Side-Chain Replacements in a Minibinder Against a VapC Family Toxin

The target is a type II toxin-antitoxin system VapC family toxin from Cytophagales.

Target sequence: MILLDTHIWIWWIQAPERLKPTTLHYLDSLPPSEIFINVISCWEVAKLVEKNKIELSESVSDWLANAVNRSGITIIPLEQSIIVDACNLPGTFHNDPADQLIVATARVKKLPLLTADGKILTYGFVQLYKE

Starting binder sequence: MAIIKEAKALADRYFRDIPVLYRRTMFVLEEAREKGKSASEIIRELMELYSPYNLDDYEEIKRELERILASQ

Structure prediction before any mutation:
């Protein structure tokens, strides 16, 4: 079981060459129900497109319908326990609400987090998927 | 093998808009060719691959896979 950050999720769907081959093979070999995102990643995809930070192969609405509804992955909602943990993270963590919620999701659900974000990689209070 | 060609055509028809599932299908077919898997093994593995996905057209896909197997 594995939690993806938003960019890893986008890469896995539409830019698999940006993942290490072993990581791609691992993700592609899992039952889709063992791959997790927090619903906040759906909002991040939409914001990245709005700000022209990424380009999708289709409309945001169609991309999300395929990547969420047809994929069989597990979407974790913004549960009360996740929200509280995101606002009480141990140690020092940068002030990005989406990153805080994603890290808190991994902590509360006891899932390894797959990320390329250097701030998350150096955080120390979240289990990371080791590439 | 005729079954690999037909299964690839099925994936082209149903999964062009689901890149992960298209890629996973190609991996199953490549491994099947390398290992000389039977038609029944290939169809079973594809059904197992597709069943956890939330596909509106799953029953149609399942019938197509069964038709492909029967044609062997």
């Amino acid at each position: 079981m594995i939690l993806l950050d938003t960019h890893i999720w986008i890469w896995w769907i539409q830019a698999p060459e940006r993942l290490k081959p072993t990581t791609l093979h691992y993700l592609d070999s899992l039952p889709p129900s063992e791959i997790f995102i927090n619903v906040i990643s759906c909002w991040e995809v939409a914001k990245l497109v709005e700000k022209n930070k990424i380009e999708l192969s289709e409309s945001v609405s169609d991309w999300l319908a395929n990547a969420v509804n047809r994929s069989g992955i597990t979407i974790i909602p913004l549960e009360q326990s996740i929200i509280v943990d995101a606002c009480n993270l141990p140690g020092t963590f940068h002030n990005d609400p989406a990153d805080q919620l994603i890290v808190a999701t991994a902590r509360v659900k006891k899932l390894p987090l797959l990320t390329a974000d250097g701030k998350i990689l150096t955080y120390g209070f979240v289990q990371l998927y080791k590439e | 093998m005729a079954i690999i060609k037909e299964a690839k055509a099925l994936a082209d028809r149903y999964f062009r808009d689901i890149p992960v599932l298209y890629r996973r299908t190609m991996f199953v077919l490549e491994e099947a060719r390398e290992k000389g898997k039977s038609a029944s093994e290939i169809i079973r593995e594809l059904m197992e691959l597709y069943s956890p996905y939330n596909l509106d057209d799953y029953e149609e896909i399942k019938r197509e896979l069964e038709r492909i197997l029967a044609s062997q």

Every structure here, and the direction of every change in binding, is a computed prediction that no measurement has confirmed.

1. The first mutant carries three replacements in the binder: Ile18Leu, Arg23Glu and Phe27Ile. It ranks far worse than the parent sequence, which stays in place. In the parent, Ile18 lies in the loop before helix 2 and rests against the target's Arg70. Arg23, on helix 2, hydrogen-bonds through its side chain to the backbone of Trp12, sits against Pro16 and forms a salt bridge with Asp28. Phe27, further along the helix, has no steady contact. The mutant has no reliable modelled placement, so its new contacts cannot be read. One likely problem is that Glu23 would bring a negative charge toward Asp28, but the three replacements are not separated.

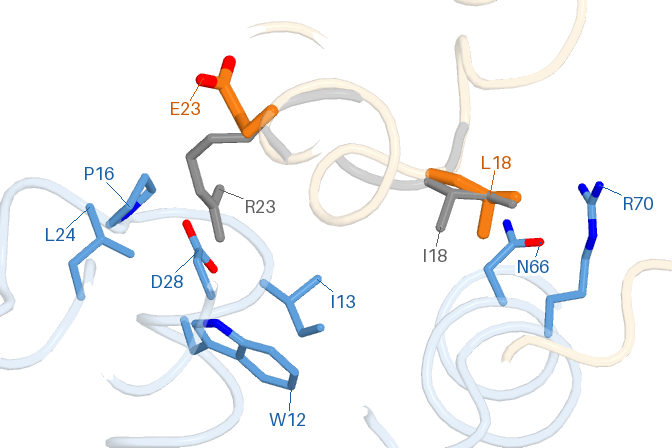
Close-up of Arg23Glu and Ile18Leu, with the old side chains in gray, the new ones in orange and target residues including Trp12, Pro16, Asp28 and Arg70 in blue. These views use one predicted model apiece and draw its polar contacts as dashes; some don't hold up in repeat predictions, and the text doesn't count them.

2. The next mutant makes a single replacement, Ile18Leu. It comes out far ahead of the parent sequence in the prediction and becomes the new parent. Ile18 touches only the target's Arg70, whereas Leu18 reaches both Asn66 and Arg70. Nearby, the binder's Asn54 gains a backbone-to-backbone hydrogen bond with Arg70 and packs against it, while Asp57 loses its salt bridge to the same residue. Leucine and isoleucine are equally greasy and equal in size, so the difference probably lies in how the side chain branches and what it can reach.

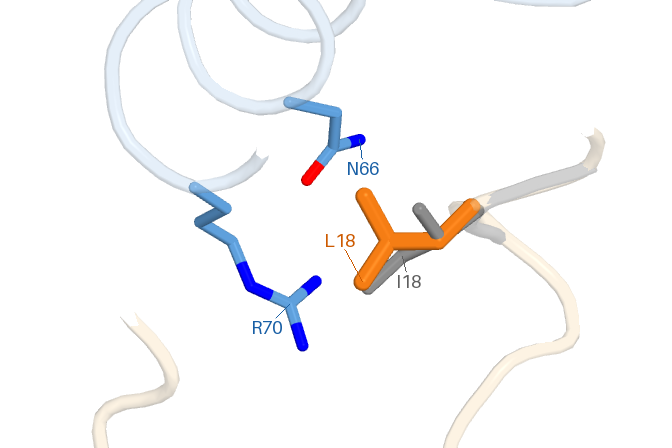
Close-up of Ile18Leu beside the target's Asn66 and Arg70.

3. This mutant combines Asp17Glu and Tyr53Glu, both in binder loops. A large predicted loss follows, and the parent sequence is kept. Asp17 packs against the target's Asn66 and forms a salt bridge with Arg70; Tyr53 lies against Pro32 and Ser71. With both replaced, the model no longer offers a trustworthy placement. Glu17 keeps the negative charge but is longer, while Glu53 swaps an aromatic ring for a charged group, which is probably a poor partner for a proline. Which replacement does the harm cannot be told from this pair.

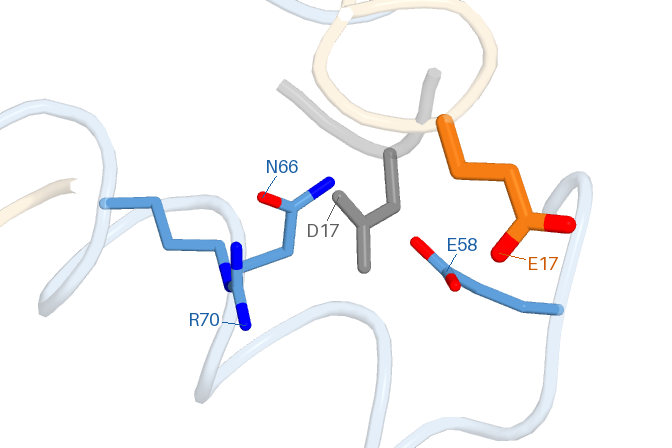
Close-up of Asp17Glu near the target's Glu58, Asn66 and Arg70.

4. Here Tyr53Gln is the only replacement. It is predicted to diminish binding greatly, so the parent sequence remains. Tyr53 rests on the target's Pro32 and Ser71, but Gln53 makes only faint contact with Asn69 and Arg70. The losses spread to unchanged binder residues: Asp17 leaves Asn66, Pro52 leaves Pro32, and Asn54 gives up its side-chain hydrogen bond to the backbone of Asn69. A likely reason is that a polar amide cannot replace the aromatic surface that tyrosine lays against proline.

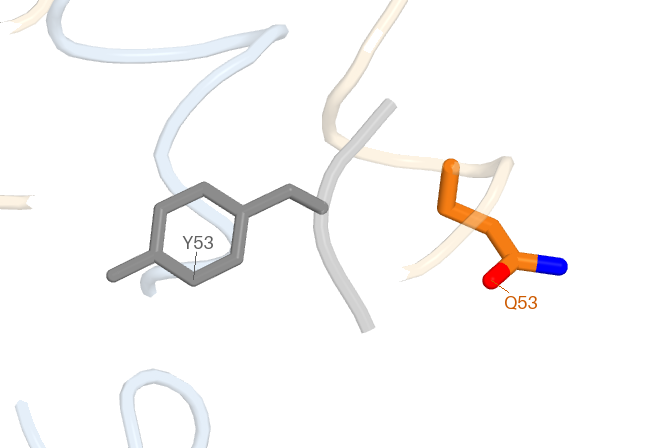
Close-up of Tyr53Gln, with no target residue close enough to be drawn.

5. Val20Lys, on helix 2, is paired with Asn54Lys, in the loop after helix 3. The mutant ranks far worse, and the parent sequence is retained. Val20 packs against the target's Trp12 and Ile13, a greasy patch. Asn54 hydrogen-bonds through its side chain to the backbone of Asn69, shares a backbone-to-backbone hydrogen bond with Arg70 and packs on that arginine. No dependable placement emerges for the mutant. Both lysines probably suit their surroundings badly, one facing nonpolar side chains and the other a like-charged arginine, though their shares of the loss remain unknown.

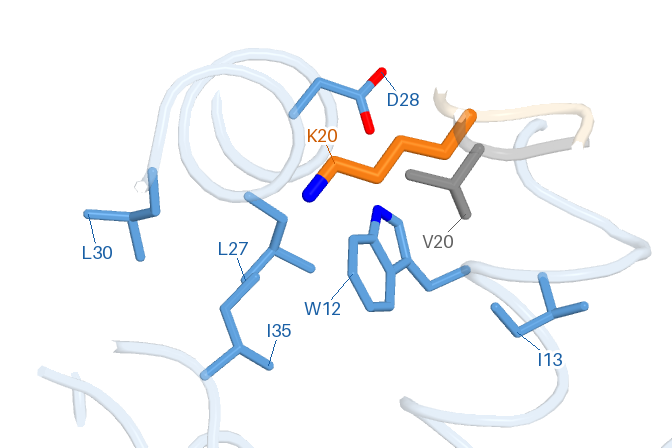
Close-up of Val20Lys near target residues including Trp12, Ile13 and Asp28.

6. Two acids are introduced together in Leu18Glu and Asp57Glu. The mutant falls far behind the parent sequence in the prediction and is set aside. This happens even though new contacts appear: Glu18 still packs on the target's Asn66 and Arg70 and adds a salt bridge to Arg70, and Glu57 forms another where Asp57 had only grazed that residue. Meanwhile the binder's Asp17 loses both its contact with Asn66 and its own salt bridge to Arg70, and ends near the target's Glu58, a like charge. Perhaps too many acids now compete for one arginine.

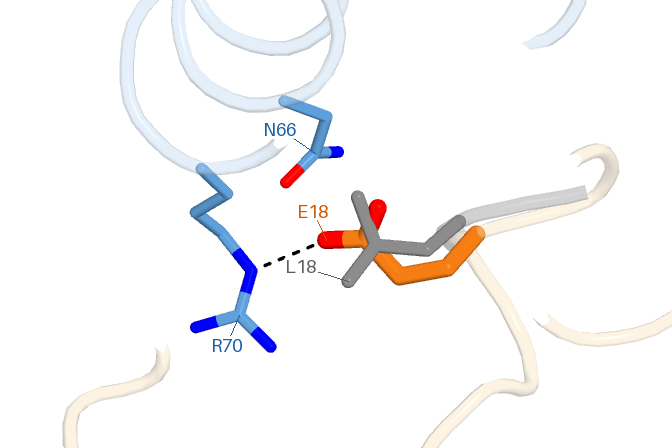
Close-up of Leu18Glu beside the target's Asn66 and Arg70.

7. The replacements are Arg23Lys and Tyr53Met. Together they bring a large predicted loss, and the parent sequence stands. Arg23 holds the backbone of the target's Trp12 by a side-chain hydrogen bond, packs on Pro16 and Asp28, and pairs with Asp28 in a salt bridge. Tyr53 covers Pro32 and Ser71. The model finds no secure placement for the mutant. Lys23 keeps the positive charge and Met53 stays nonpolar, so the changes look mild; what is lost is arginine's larger head group and tyrosine's ring. Either loss, or both, could matter.

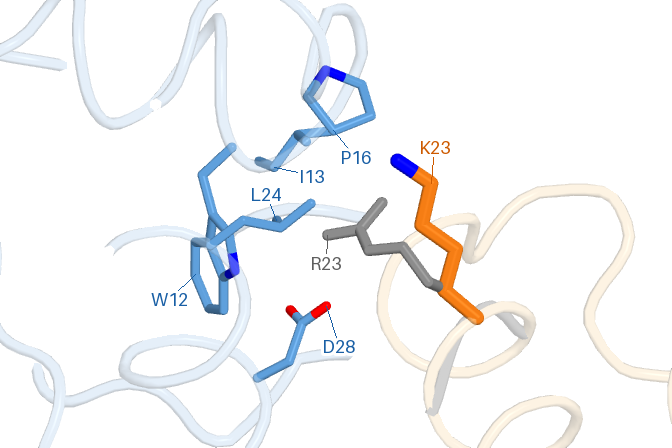
Close-up of Arg23Lys near target residues including Trp12, Pro16 and Asp28.

8. Two neighbours on helix 2 change in Arg23Leu and Arg24Glu. The mutant ranks much worse than the parent sequence, which carries on unchanged. Arg23 makes the contacts with the target's Trp12, Pro16 and Asp28 described above. Arg24 hydrogen-bonds through its side chain to the backbone of Asp28 and Leu30 and packs against Asp28. The mutant's placement is too uncertain to interpret. The pair removes two positive charges beside Asp28 and adds a negative one, which is a plausible cause, but the effect cannot be divided between them.

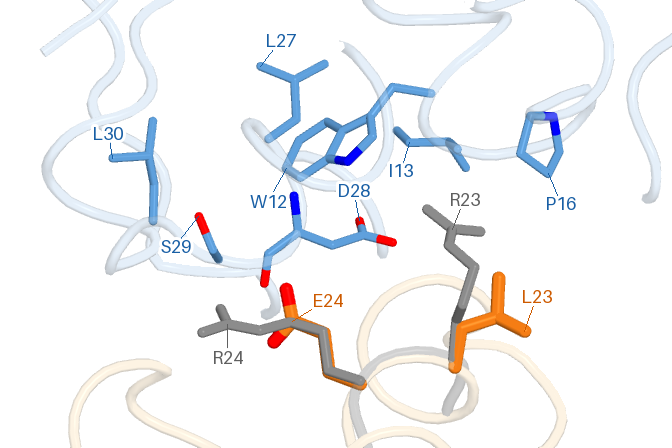
Close-up of Arg23Leu and Arg24Glu near target residues including Trp12, Asp28 and Leu30.

9. This mutant joins Val20Ala and Arg24Tyr, again on helix 2. It is predicted to diminish binding by a wide margin, and the parent sequence is kept. The binder now settles in a different pose. Ala20 touches the target's Gln14 instead of Trp12 and Ile13, and Tyr24 packs on Ile13, Glu58 and Asn66 while hydrogen-bonding to Glu58. Arg24's links to Asp28 and Leu30 are gone. Alanine's small side chain offers less greasy surface than valine's, which may loosen the original fit, but the shift in pose cannot be assigned to either replacement.

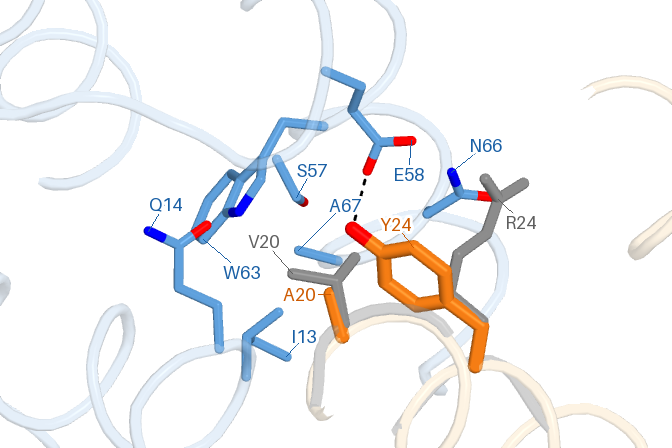
Close-up of Arg24Tyr and Val20Ala near target residues including Ile13, Gln14, Glu58 and Asn66.

10. Arg24Lys on helix 2 is combined with Pro52Gln on helix 3. The mutant ranks better than the parent sequence and takes its place. Lys24 still packs on the target's Asp28 and hydrogen-bonds through its side chain to the backbone of Leu30, though the similar bond to Asp28's backbone is absent. Gln52 lies against both Pro31 and Pro32, where Pro52 met only Pro32. Lysine preserves the positive charge beside Asp28, which probably helps it stand in for arginine. The gain belongs to the pair, since neither replacement is tested alone.

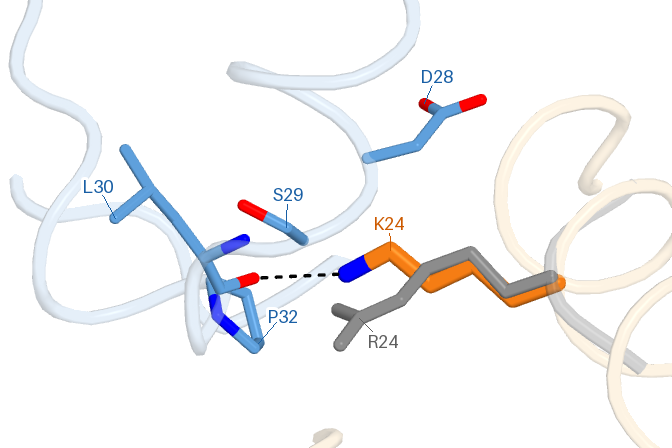
Close-up of Arg24Lys near the target's Asp28, Ser29, Leu30 and Pro32.

11. Asp17Glu returns, now alongside Arg23Leu. The prediction shows a large loss, and the parent sequence is retained. Asp17 contributes a salt bridge to the target's Arg70 and contact with Asn66; Arg23 contributes its salt bridge to Asp28, its hydrogen bond to Trp12's backbone and its contact with Pro16. Neither new side chain can be placed with any assurance. Leu23 has no charge to offer Asp28, a likely weakness, whereas Glu17 keeps its charge. Even so, the pairing leaves the effect of Asp17Glu open.

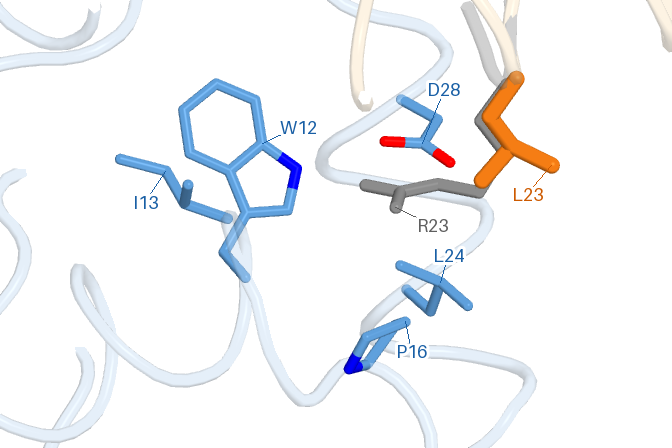
Close-up of Arg23Leu near target residues including Trp12, Pro16 and Asp28.

12. Three replacements come together: Arg23Gln, Gln52Asn and Tyr53Phe. The mutant comes out far behind, so the parent sequence remains. Besides Arg23's contacts, the parent has Gln52 against the target's Pro31 and Pro32, and Tyr53 against Pro32 and Ser71. The mutant yields no placement firm enough to show what becomes of them. Phe53 keeps the aromatic ring and Asn52 keeps the amide on a shorter side chain, while Gln23 drops a charge. That last change looks the most disruptive, but this mutant alone does not prove it.

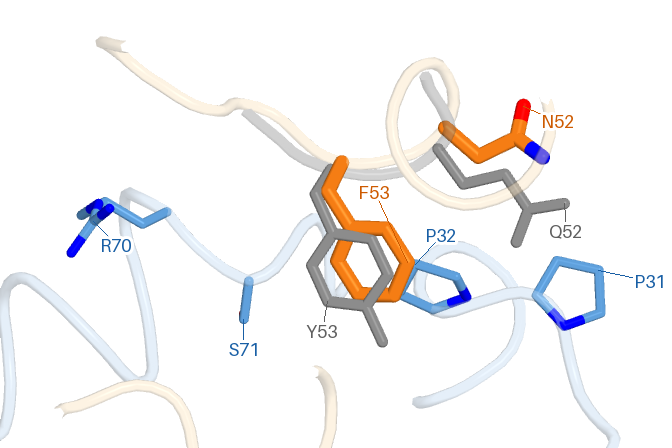
Close-up of Tyr53Phe and Gln52Asn near the target's Pro31, Pro32, Arg70 and Ser71.

13. Arg23Gln is now the sole replacement. It ranks far worse than the parent sequence, which is kept. This isolates the position: changing Arg23 to glutamine is enough for a large predicted loss, whatever else accompanied it in the previous mutant. Again there is no settled placement to inspect. Glutamine is polar and may still hydrogen-bond, but it is uncharged and cannot form arginine's salt bridge with the target's Asp28, which is the probable reason for the drop.

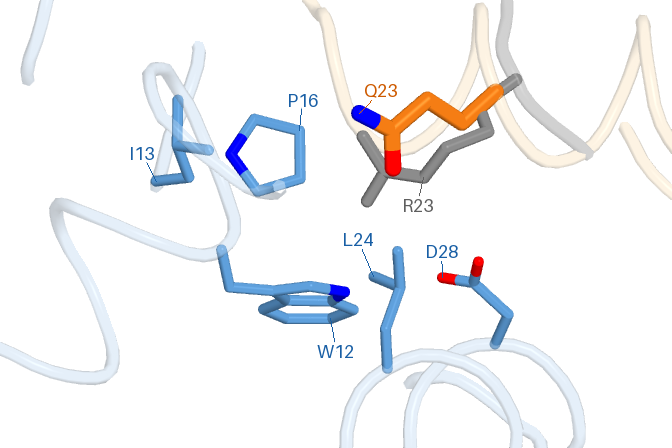
Close-up of Arg23Gln near target residues including Trp12, Pro16 and Asp28.

14. The replacements Leu18Ile and Asn54Phe are made together in binder loops. They bring a large predicted loss, and the parent sequence continues. Leu18 packs on the target's Asn66 and Arg70. Asn54 hydrogen-bonds to the backbone of Asn69 through its side chain and to Arg70 backbone to backbone. The model leaves the mutant's placement unresolved. Phenylalanine's side chain cannot supply the polar link to Asn69, a likely cost, and Leu18Ile reverses a replacement that helped earlier. Their separate contributions are not known.

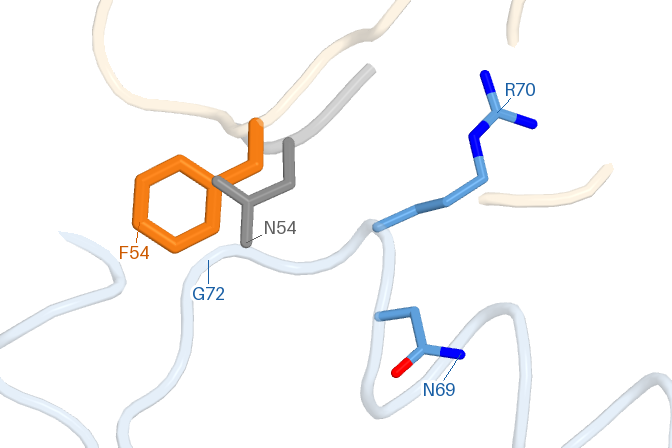
Close-up of Asn54Phe near the target's Asn69, Arg70 and Gly72.

15. This mutant contains Lys24Phe, Phe27Leu and Leu55Ile. It is predicted to diminish binding strongly, and the parent sequence stays. Lys24 packs on the target's Asp28 and hydrogen-bonds to the backbone of Leu30. Phe27 only brushes His25, and Leu55, in the loop after helix 3, only brushes Arg70. The replacements leave no clear modelled placement. Because Lys24 has the most to lose, swapping its charge for a nonpolar ring is the likeliest fault, though the other two cannot be cleared.

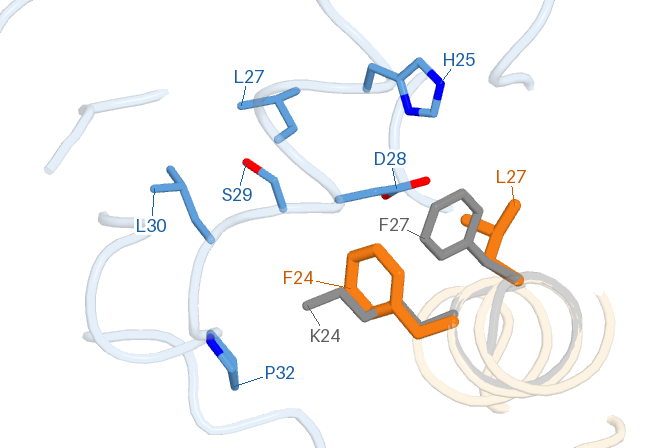
Close-up of Lys24Phe and Phe27Leu near target residues including His25, Asp28 and Leu30.

16. Phe27Arg, Tyr53Phe and Asp57Glu are introduced together. The mutant is predicted to boost binding over the parent sequence, a plain gain, and it is carried forward. Arg27 packs on the target's His25 and hydrogen-bonds through its side chain to that residue's backbone, where Phe27 made only slight contact. Phe53 keeps Tyr53's contacts with Pro32 and Ser71. Glu57 forms a salt bridge with Arg70 that the shorter Asp57 did not. The added polar and charged contacts plausibly account for the gain, but the three replacements are not separated.

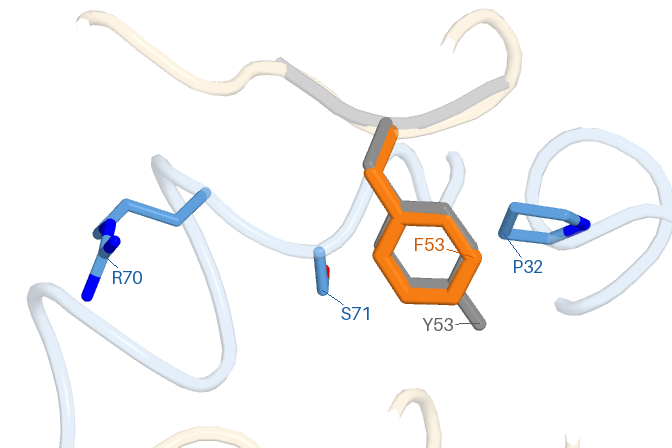
Close-up of Tyr53Phe near the target's Pro32, Arg70 and Ser71.

The best design overall is this sixteenth mutant, which ranks far better than the starting binder. It differs by Ile18Leu, Arg24Lys, Phe27Arg, Pro52Gln, Tyr53Phe and Asp57Glu.

Final binder sequence: MAIIKEAKALADRYFRDLPVLYRKTMRVLEEAREKGKSASEIIRELMELYSQFNLDEYEEIKRELERILASQ

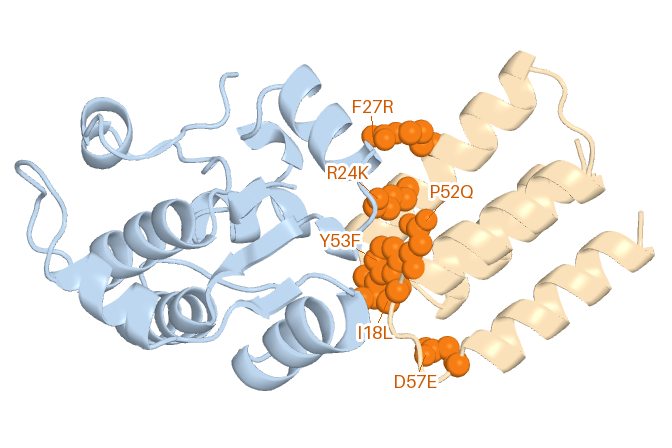
The whole final complex, with the target in pale blue, the binder in pale orange and the side chains that differ from the start as orange spheres.

What this target wants from a binder

The predictions favor arginine at binder position 23, where it meets the target's Trp12, Pro16 and Asp28. Glutamine alone fails there, and glutamate, leucine and lysine fail in combinations; lysine's failure hints that charge may not be enough. Position 53 favors an aromatic ring over Pro32 and Ser71: glutamine alone fails, while phenylalanine is accepted in the final design. Position 18 favors leucine, which ranks far above isoleucine when tested alone.

Other lessons are less certain because the replacements came in groups. Position 24 appears to want a long, positively charged side chain near Asp28, and position 20 a greasy one against Trp12 and Ile13. Asparagine at 54 and aspartate at 17 are best left alone, since every mutant that changes them loses. Glutamine at 52, arginine at 27 and glutamate at 57 all belong to gains, but none is proven individually. The predictions advise against acids facing Asp28, against losing the ring at 53, and against crowding further acids around Arg70 where they may displace Asp17.